Biochemist: How does an antibody grip a patch where aromatic and aliphatic side chains sit among charges of both signs? That is the problem on MarA, the multiple antibiotic resistance protein.

The target is: MKNRKDFVNDLIIWINKNIEMPLKIDDVAIRSGYSKWHLQRLFFSETGRSLGGFIREKKLCLILEAVITTNEPLINIAMRFGFDSQQSLTRAFRKRYNVPPHRYRKNAVNIKSKSSREQGNYSYHKDDFLNL

The starting Fv is: VH: EVQLVQSGAEVKKPGSSVKVSCKASGGTLSDNFLSWVRQAPGQGLEWMGVITPKLDDINYAQKFQGRVTITADESTSTAYMELSSLRSEDTAVYYCARNSRDHDGPGALGYWGQGTLVTVSS VL: NFMLTQPHSVSESPGKTVTISCTRSSGSFSYGPVQWYQQRPGSAPTTVIYDNTKRPSGVPDRFSGSIDSSSNSASLTISGLKTEDEADYYCQSFIFLSLALVFGGGTKLTVL

Folding the sequences together gives this model.
């Protein structure tokens, strides 16, 4: 209908740069100048994806990376990404990755120990989500 | 209805600074962005910068970078624009303008202040 | 960066139709929609068109906006001209990543 593809691509660039501010749909709407409802319809029309789902998936991808590549306390990760508590982060993480973050981290340390001899890489889905 | 009421006209000497205020009544600044736009006598509209108070986000036009400071005080619903190192070519009417969120989209300035004339003369 | 170019002046008789053009120098309007402002002498600008084609409440439907992708231009069309339409008209678009606004140079509409 109306061509807003380039605007939405720029919006995605801005979201990626600000994802750790803990970004909510309301914040994106303020930055965009559209009402929250209007922005969500526009984003869905141009991408086929809900804005809330997009933001949540971006956060969870970065949270996964923080969990497997750092020793940052899980409560600090939760605060950086705007979760109300470590419990709410754990719930969202488990729902997405089927394993709580502390267990995922423990498994990742074991995998890194083995793969450092071979210089292998972990397999995870960050890049599939970030390439939208 | 939101109204933007600006401070009164000022006469300034070259090299000095001016600080123009813009108070929102009937609403708040926190959920919007607010731009400053000036207009020299007989000339067009020129964008100076924008503030998005809730996001702590401020952007300036390159022409004014280093001379302009835009701030907001959310407790008084007042934005400020300060322009330093004034020159005679800075003589203009200075407007604050805010978006209307309900139907505007980015860059649409739905509410304008009445304007503040700043005259720079020796 | 881009520029918006408008004619310096246009004139037309009451009851007729006028079109004011706004040509974008680079990139497309899909990066940012066009707004149109009316400014009468001594007054702040007011919006007559936003988001390319939409009218704010209270703006008569004889004001319309359009985009022509082939010429990379926007147009404000005013039909049924009235003497009260005599004003300066500015197009405006933006750069989203910086929220920088770009104004056209303005067009003086004279109704004779």
């Amino acid at each position: 209908m109306k061509n807003r593809k380039d605007f939405v691509n720029d919006l995605i660039i801005w979201i990626n740069k600000n994802i750790e501010m803990p970004l909510k749909i309301d914040d994106v709407a303020i930055r965009s100048g559209y009402s929250k409802w209007h922005l969500q319809r526009l984003f869905f029309s141009e991408t086929g994806r809900s804005l809330g789902g997009f933001i949540r998936e971006k956060k969870l991808c970065l949270i996964l990376e923080a969990v497997i590549t750092t020793n940052e306390p899980l409560i600090n990760i939760a605060m950086r990404f705007g979760f109300d508590s470590q419990q709410s982060l754990t719930r969202a993480f488990r729902k997405r990755y089927n394993v709580p973050p502390h267990r995922y981290r423990k498994n990742a340390v074991n995998i890194k120990s083995k793969s450092s001899r071979e210089q292998g890489n972990y397999s995870y889905h960050k890049d599939d989500f970030l390439n939208l | 209805e939101v109204q933007l009421v600006q401070s009164g006209a000022e006469v300034k000497k070259p090299g000095s600074s001016v600080k123009v205020s813009c108070k929102a009544s009937g609403g708040t600044l926190s959920d919007n962005f607010l731009s400053w736009v000036r207009q020299a006598p007989g000339q067009g509209l020129e964008w100076m910068g924008v503030i998005t108070p809730k996001l702590d986000d401020i952007n300036y036009a390159q022409k004014f970078q280093g001379r302009v400071t835009i701030t907001a005080d959310e407790s008084t619903s007042t934005a400020y624009m300060e322009l330093s190192s004034l020159r005679s070519e800075d003589t203009a009417v200075y407007y604050c303008a805010r978006n209307s969120r309900d139907h505007d989209g980015p860059g649409a300035l739905g509410y304008w202040g009445q304007g503040t004339l700043v005259t720079v003369s020796s | 960066n881009f520029m918006l170019t408008q004619p310096h002046s246009v004139s037309e008789s009451p009851g007729k139709t006028v079109t004011i053009s706004c040509t974008r120098s680079s990139g497309s309007f899909s990066y940012g929609p066009v707004q149109w402002y009316q400014q009468r002498p001594g007054s702040a600008p007011t919006t007559v068109i936003y988001d390319n084609t939409k009218r704010p409440s209270g703006v008569p439907d004889r004001f319309s906006g359009s985009i022509d992708s082939s010429s990379n231009s926007a147009s404000l069309t005013i039909s049924g001209l009235k003497t009260e339409d005599e004003a300066d008209y500015y197009c405006q678009s933006f750069i989203f990543l910086s929220l920088a606004l770009v104004f056209g140079g303005g067009t003086k509409l004279t109704v004779l």

Structural biologist: It has to cover the greasy surface while accommodating the charges. All structures and binding effects here come from computation, not measurement. Numbering is sequential along each chain; H: and L: mark the heavy and light chains, and unprefixed residues are MarA's.

Biochemist: H:Thr52 in CDR-H2 grazes Ile30, and H:Asn99 in CDR-H3 grazes Gly33. What should H:Thr52 to Ile with H:Asn99 to Asp do?

Structural biologist: It is expected to enhance binding, and becomes the working design. H:Ile52 rests against Arg31, H:Asp99 has no lasting contact, and H:Lys54 loses its salt bridge to Asp27. Added nonpolar packing may help, but neither change is isolated.

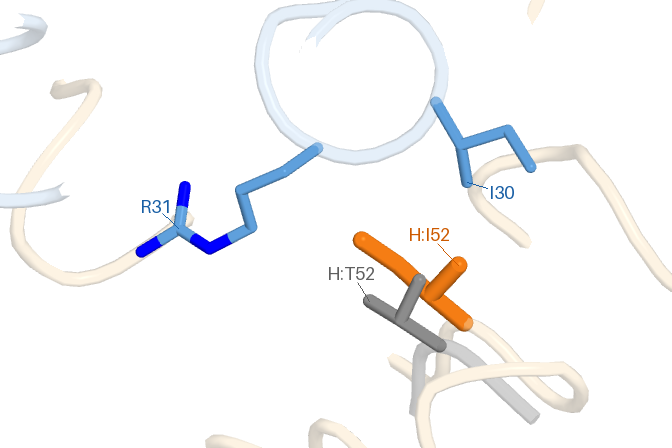
H:Thr52 to Ile beside Ile30 and Arg31, with the old side chain gray, the new orange and the target blue. Throughout, dashed lines are the polar contacts of just the one model drawn; the text follows the consensus of the predictions, so the two can differ.

Biochemist: H:Asp31 in CDR-H1 touches Ile30, while H:Arg101 in CDR-H3 hydrogen-bonds to the Ala29 and Ile30 backbone. Does H:Asp31 to Asn with H:Arg101 to Asp lose affinity?

Structural biologist: No, predicted affinity is preserved, and the working design stays. H:Asn31 still touches Ile30. H:Asp101 disengages, perhaps offset by a backbone hydrogen bond between H:Gly105 and Gly33.

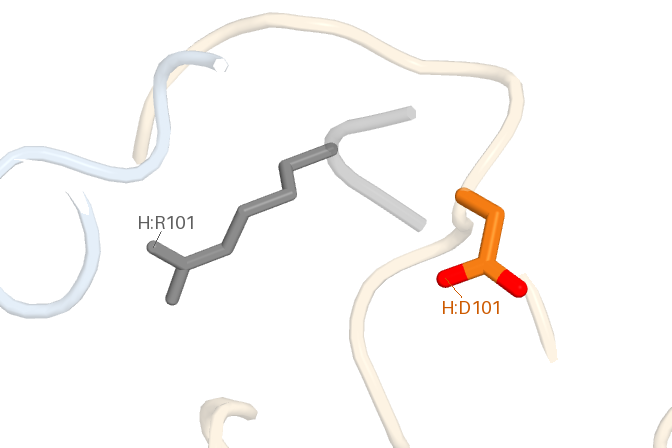
H:Arg101 to Asp, with no target residue close enough to draw.

Biochemist: L:Ser30 in CDR-L1 touches Asn3 and hydrogen-bonds to Asp6. Is L:Ser30 to Gly with H:Arg101 to Asp stronger or weaker?

Structural biologist: Neither; it is modelled about on par and isn't kept. L:Gly30 only brushes Asn3, and the salt bridge from L:Asp51 to Arg4 goes, while H:Gly105 again bonds to Gly33.

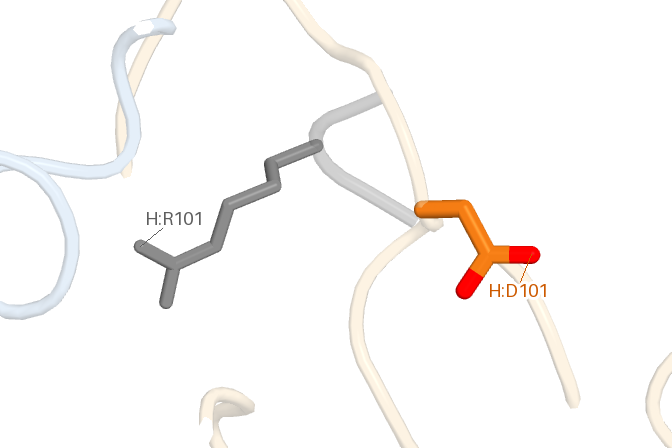
H:Arg101 to Asp, with the old binder overlaid on the new pose.

Biochemist: H:Phe33 in CDR-H1 lies against Arg31 and Gly33, and H:Asp57 in CDR-H2 salt-bridges Arg31. H:Phe33 to Ser with H:Asp57 to Leu?

Structural biologist: Decline, predicted to be large. No reliable pose emerges, but taking both an aromatic neighbor and a countercharge from Arg31 is plausibly costly.

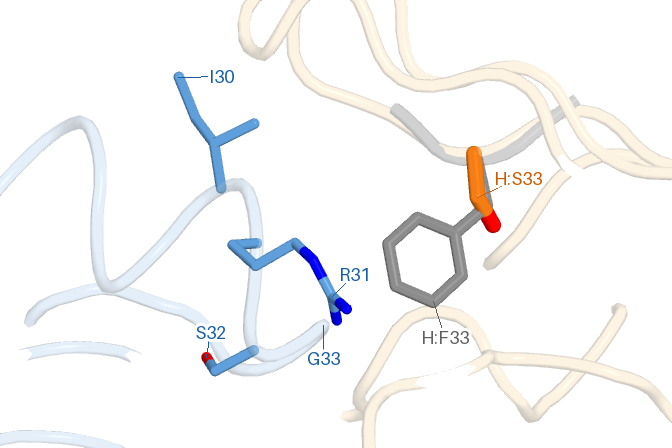
H:Phe33 to Ser, overlaid on the earlier pose near Arg31 and Gly33.

Biochemist: H:Pro53 in CDR-H2 has no stable contact. Does H:Pro53 to Leu, with H:Asp31 to Asn and L:Ser30 to Gly, push affinity up or down?

Structural biologist: Neither direction, by prediction, so nothing carries forward. H:Asn31 keeps Ile30, while H:Leu53 and L:Gly30 hold nothing, suggesting the serine's hydrogen bond is dispensable.

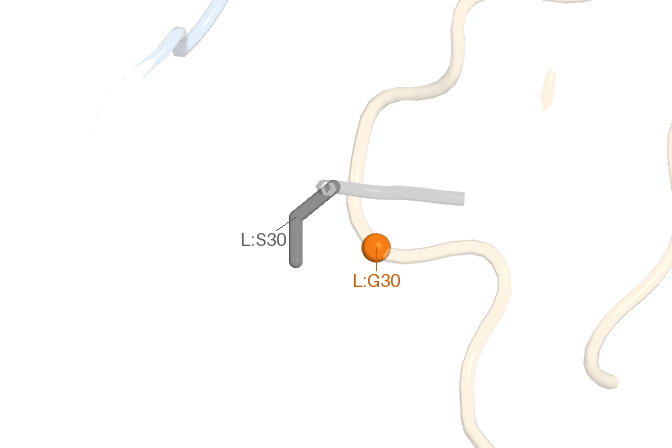
L:Ser30 to Gly, with no target residue within drawing range.

Biochemist: L:Phe96 in CDR-L3 nestles among Phe7, Asp10, Leu11, Trp14 and Arg31. What about L:Phe96 to Tyr, plus the backbone-binding H:Arg101 to Lys?

Structural biologist: That is expected to diminish binding greatly, leaving no dependable pose. Since H:Arg101 proves replaceable elsewhere, I suspect the tyrosine hydroxyl suits this largely nonpolar site poorly.

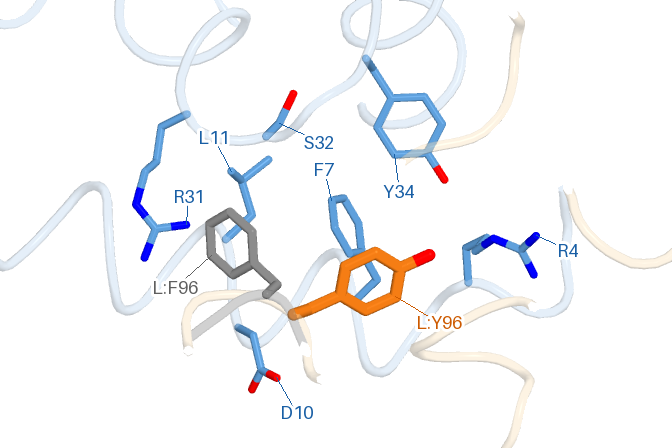
L:Phe96 to Tyr, overlaid on the earlier pose near Phe7, Leu11 and Arg31.

Biochemist: Back to Arg31's partners: does H:Phe33 to Thr with H:Asp57 to Tyr lose affinity?

Structural biologist: Yes, predicted affinity falls. The pose shifts, H:Thr33 skims Ile30, and H:Tyr57 leans on Arg31. Packing probably cannot replace the salt bridge, though the lost phenylalanine may also matter.

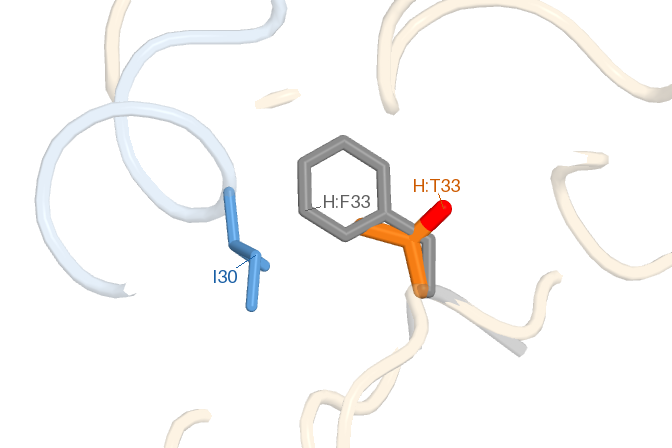
H:Phe33 to Thr near Ile30.

Biochemist: H:Leu55 in CDR-H2 covers Asp27, Ile30 and Arg31; L:Leu97 in CDR-L3 touches Asp10 and bonds through its backbone to Arg31. Is H:Leu55 to Lys with L:Leu97 to Asp stronger or weaker?

Structural biologist: Much weaker in the model, without a trustworthy pose. Charges likely cost too much to bury here, and Asp10 may repel the new aspartate.

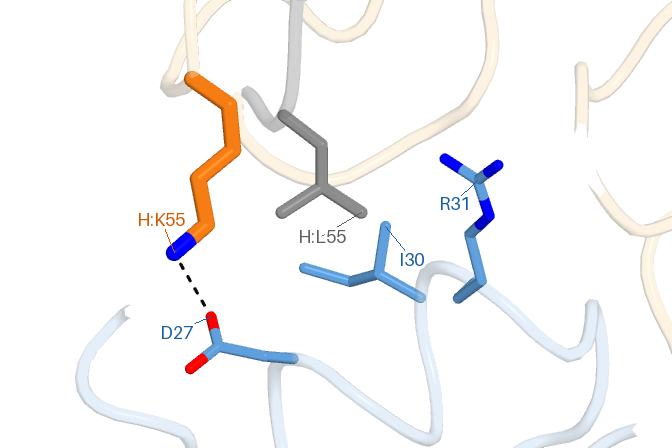
H:Leu55 to Lys beside Asp27, Ile30 and Arg31.

Biochemist: Your short verdict on H:Asp57 to Lys with L:Phe96 to Thr, altering the Arg31 salt bridge and the ring beside Trp14?

Structural biologist: A steep computed decline. In a shifted pose, H:Lys57 puts positive charge beside Arg31, and L:Thr96 retains only Phe7. Repulsion and lost packing probably both contribute.

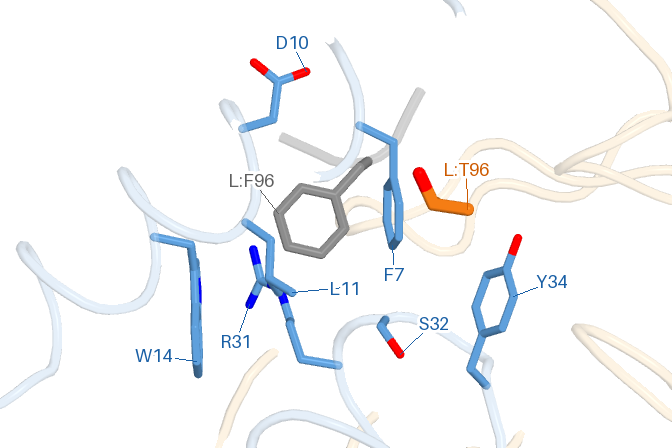
L:Phe96 to Thr among Phe7, Leu11, Trp14 and Arg31.

Biochemist: H:Pro106 in CDR-H3 rests on Tyr34, and H:Asp31 on Ile30. Up or down for H:Asp31 to Arg with H:Pro106 to Asn?

Structural biologist: Neither, the prediction suggests, and the working design stands. Both contacts survive a pose shift. H:Arg31 gains a salt bridge to Asp26 while L:Asp51 loses its own to Arg4, possibly an even trade.

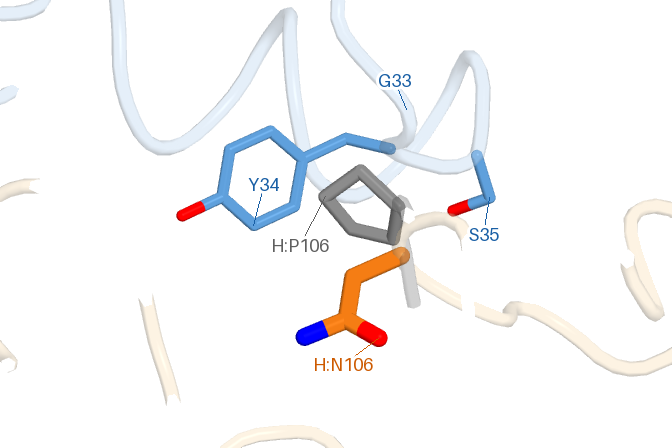
H:Pro106 to Asn near Gly33, Tyr34 and Ser35.

Biochemist: L:Tyr31 in CDR-L1 lies against Asp6 and Asp10, and L:Ser30 bonds to Asp6. What should L:Ser30 to Gly with L:Tyr31 to Ser do?

Structural biologist: It is expected to enhance binding, and becomes the working design. L:Ser31 touches Asp6, Phe7 and Asp10, hydrogen-bonding to the last, and L:Leu97 reaches Trp14. The glycine brings no gain in earlier combinations, so a closer fit by the small serine seems the likelier cause.

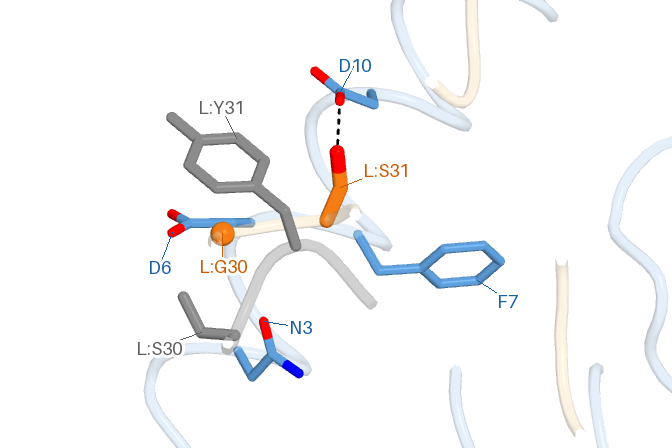
L:Tyr31 to Ser and L:Ser30 to Gly beside Asn3, Asp6, Phe7 and Asp10.

Biochemist: H:His103 and H:Gly107 in CDR-H3 lack steady contacts, and L:Gly30 brushes Asn3 and Asp6. Do H:His103 to Asn, H:Gly107 to Tyr and L:Gly30 to Asp together lose affinity?

Structural biologist: No, predicted affinity rises, and all three carry forward. H:Tyr107 hydrogen-bonds to Arg31's side chain and backbone, and H:Asp104 gains a bond to Ser35's backbone; H:Asn103 stays free. These bonds may outweigh placing L:Asp30 against the like-charged Asp6, though credit cannot be divided.

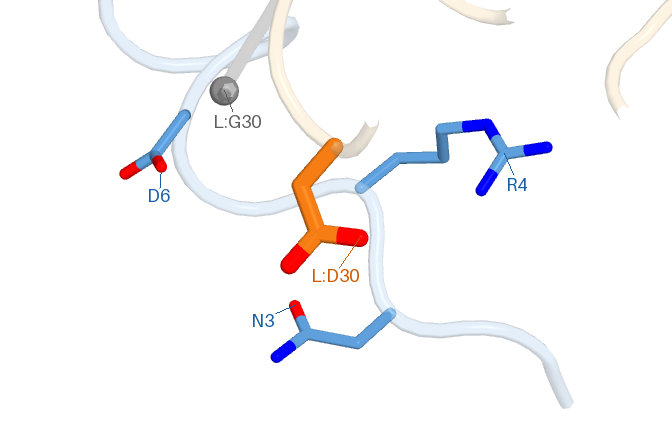
L:Gly30 to Asp near Asn3, Arg4 and Asp6.

Biochemist: H:Leu55 now spans Trp14, Met21, Asp27, Ile30 and Arg31. L:Ser31 touches Asp6, and L:Leu99 in CDR-L3 touches Arg31. Stronger or weaker with H:Leu55 to Ile, L:Ser31 to Gly and L:Leu99 to Phe?

Structural biologist: Far weaker, as modelled. H:Ile55 keeps only Arg31, L:Gly31 scarcely reaches the target, and L:Phe99 still meets Arg31. Isoleucine branches nearer the backbone and may lack leucine's reach.

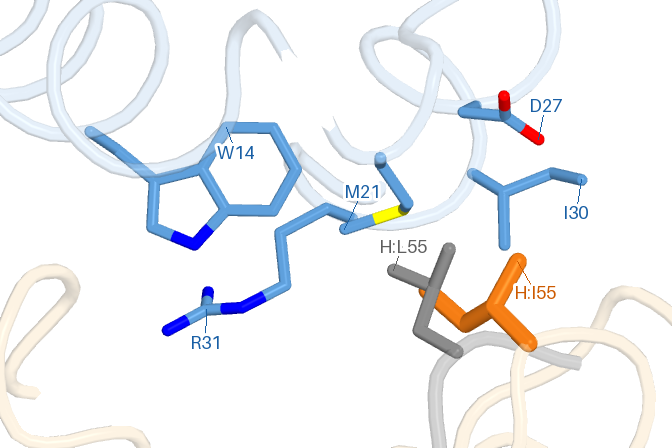
H:Leu55 to Ile among Trp14, Met21, Asp27, Ile30 and Arg31.

Biochemist: L:Ser28 in CDR-L1 hydrogen-bonds to Asp6; L:Asp51 in CDR-L2 salt-bridges Arg4 and bonds to Tyr34. A verdict on L:Ser28 to Asn, L:Asp51 to Tyr and, beside Arg31, L:Leu99 to Val?

Structural biologist: Decline, and a severe one by prediction. The pose is too uncertain to read, but dismantling the aspartate's polar network is a reasonable suspect.

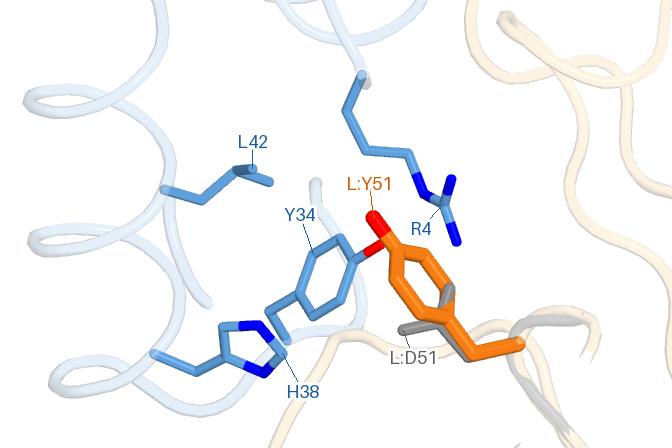
L:Asp51 to Tyr, overlaid on the earlier pose near Arg4, Tyr34 and His38.

Biochemist: H:Pro106 now touches Phe7 and Tyr34. Does H:Pro106 to His, with L:Phe96 to Tyr in the patch by Trp14, move affinity up or down?

Structural biologist: Sharply down, in the model. The pose moves, L:Tyr96 leaves Leu11 and Trp14 for Gly33 and Tyr34, and H:His106 makes only glancing contact. The hydroxyl is again suspect, though never tested alone.

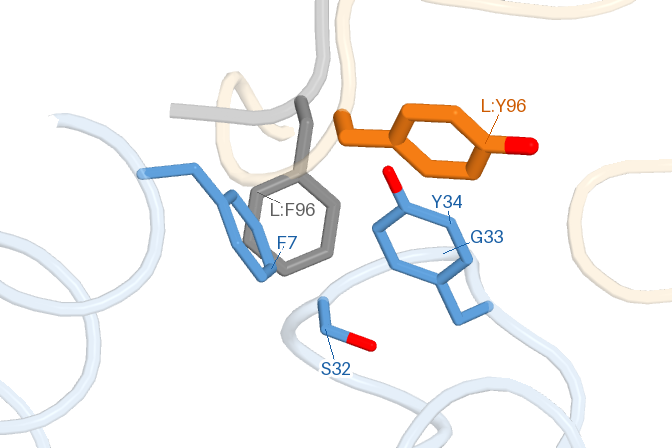
L:Phe96 to Tyr near Phe7, Gly33 and Tyr34.

Biochemist: H:Lys54 in CDR-H2 touches Ile30, L:Asp30 touches Asp6, and L:Phe94 in CDR-L3 meets Phe7. What do you expect from H:Lys54 to Asp, L:Asp30 to Trp and L:Phe94 to Ser?

Structural biologist: Greatly diminished predicted binding. The pose shifts, H:Asp54 and L:Ser94 lose touch, and L:Trp30 settles on Asn3. H:Leu55 also releases Trp14 and Met21, so lost hydrophobic contact may explain it.

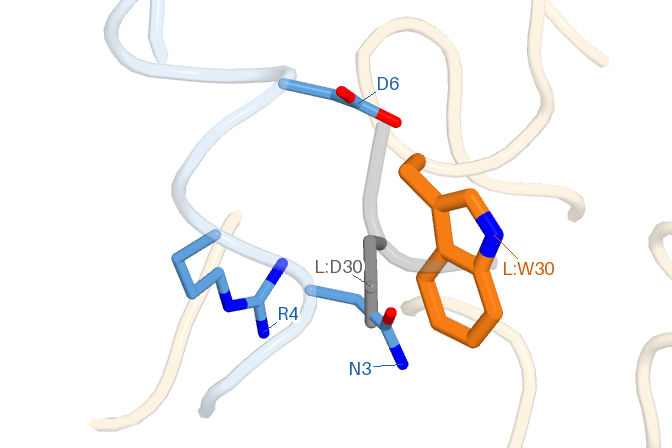
L:Asp30 to Trp beside Asn3, Arg4 and Asp6.

Biochemist: H:Arg101 still bonds to the Ala29 and Ile30 backbone, and L:Ser31 touches Asp6. Does H:Arg101 to Phe with L:Ser31 to Phe lose affinity?

Structural biologist: Yes, a large loss is predicted, with no credible pose to explain it. Bulky nonpolar rings may fit these polar surroundings badly.

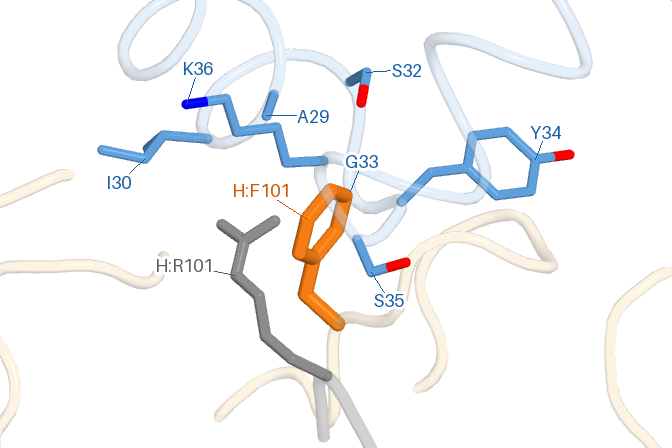
H:Arg101 to Phe, overlaid on the earlier pose near Ala29, Ile30 and Gly33.

Biochemist: Which design comes out best overall?

Structural biologist: The one carrying H:Ile52, H:Asp99, H:Asn103, H:Tyr107, L:Asp30 and L:Ser31. It is predicted to bind far better than the start, with moderate confidence in its interface.

Its sequence is: VH: EVQLVQSGAEVKKPGSSVKVSCKASGGTLSDNFLSWVRQAPGQGLEWMGVIIPKLDDINYAQKFQGRVTITADESTSTAYMELSSLRSEDTAVYYCARDSRDNDGPYALGYWGQGTLVTVSS VL: NFMLTQPHSVSESPGKTVTISCTRSSGSFDSGPVQWYQQRPGSAPTTVIYDNTKRPSGVPDRFSGSIDSSSNSASLTISGLKTEDEADYYCQSFIFLSLALVFGGGTKLTVL

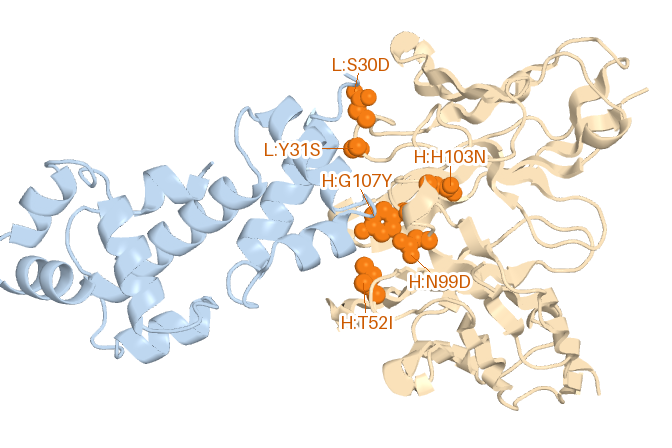
The final complex, with MarA pale blue, the binder pale orange and changed side chains as orange spheres.

Biochemist: So what does this target want?

Structural biologist: The predictions favor a nonpolar center: phenylalanines at L:96 and L:94 against Phe7, and leucines at H:55 and L:97. Around it they favor countercharges, H:Asp57 for Arg31 and L:Asp51 for Arg4, along with a hydrogen-bonding tyrosine at H:107 and a small polar residue at L:31. H:31 and L:30 are more forgiving.

They disfavor polar or charged replacements in that center, even one added hydroxyl, as well as isoleucine at H:55 and replacing either countercharge. Because every variant combines changes, each single-position preference remains an inference.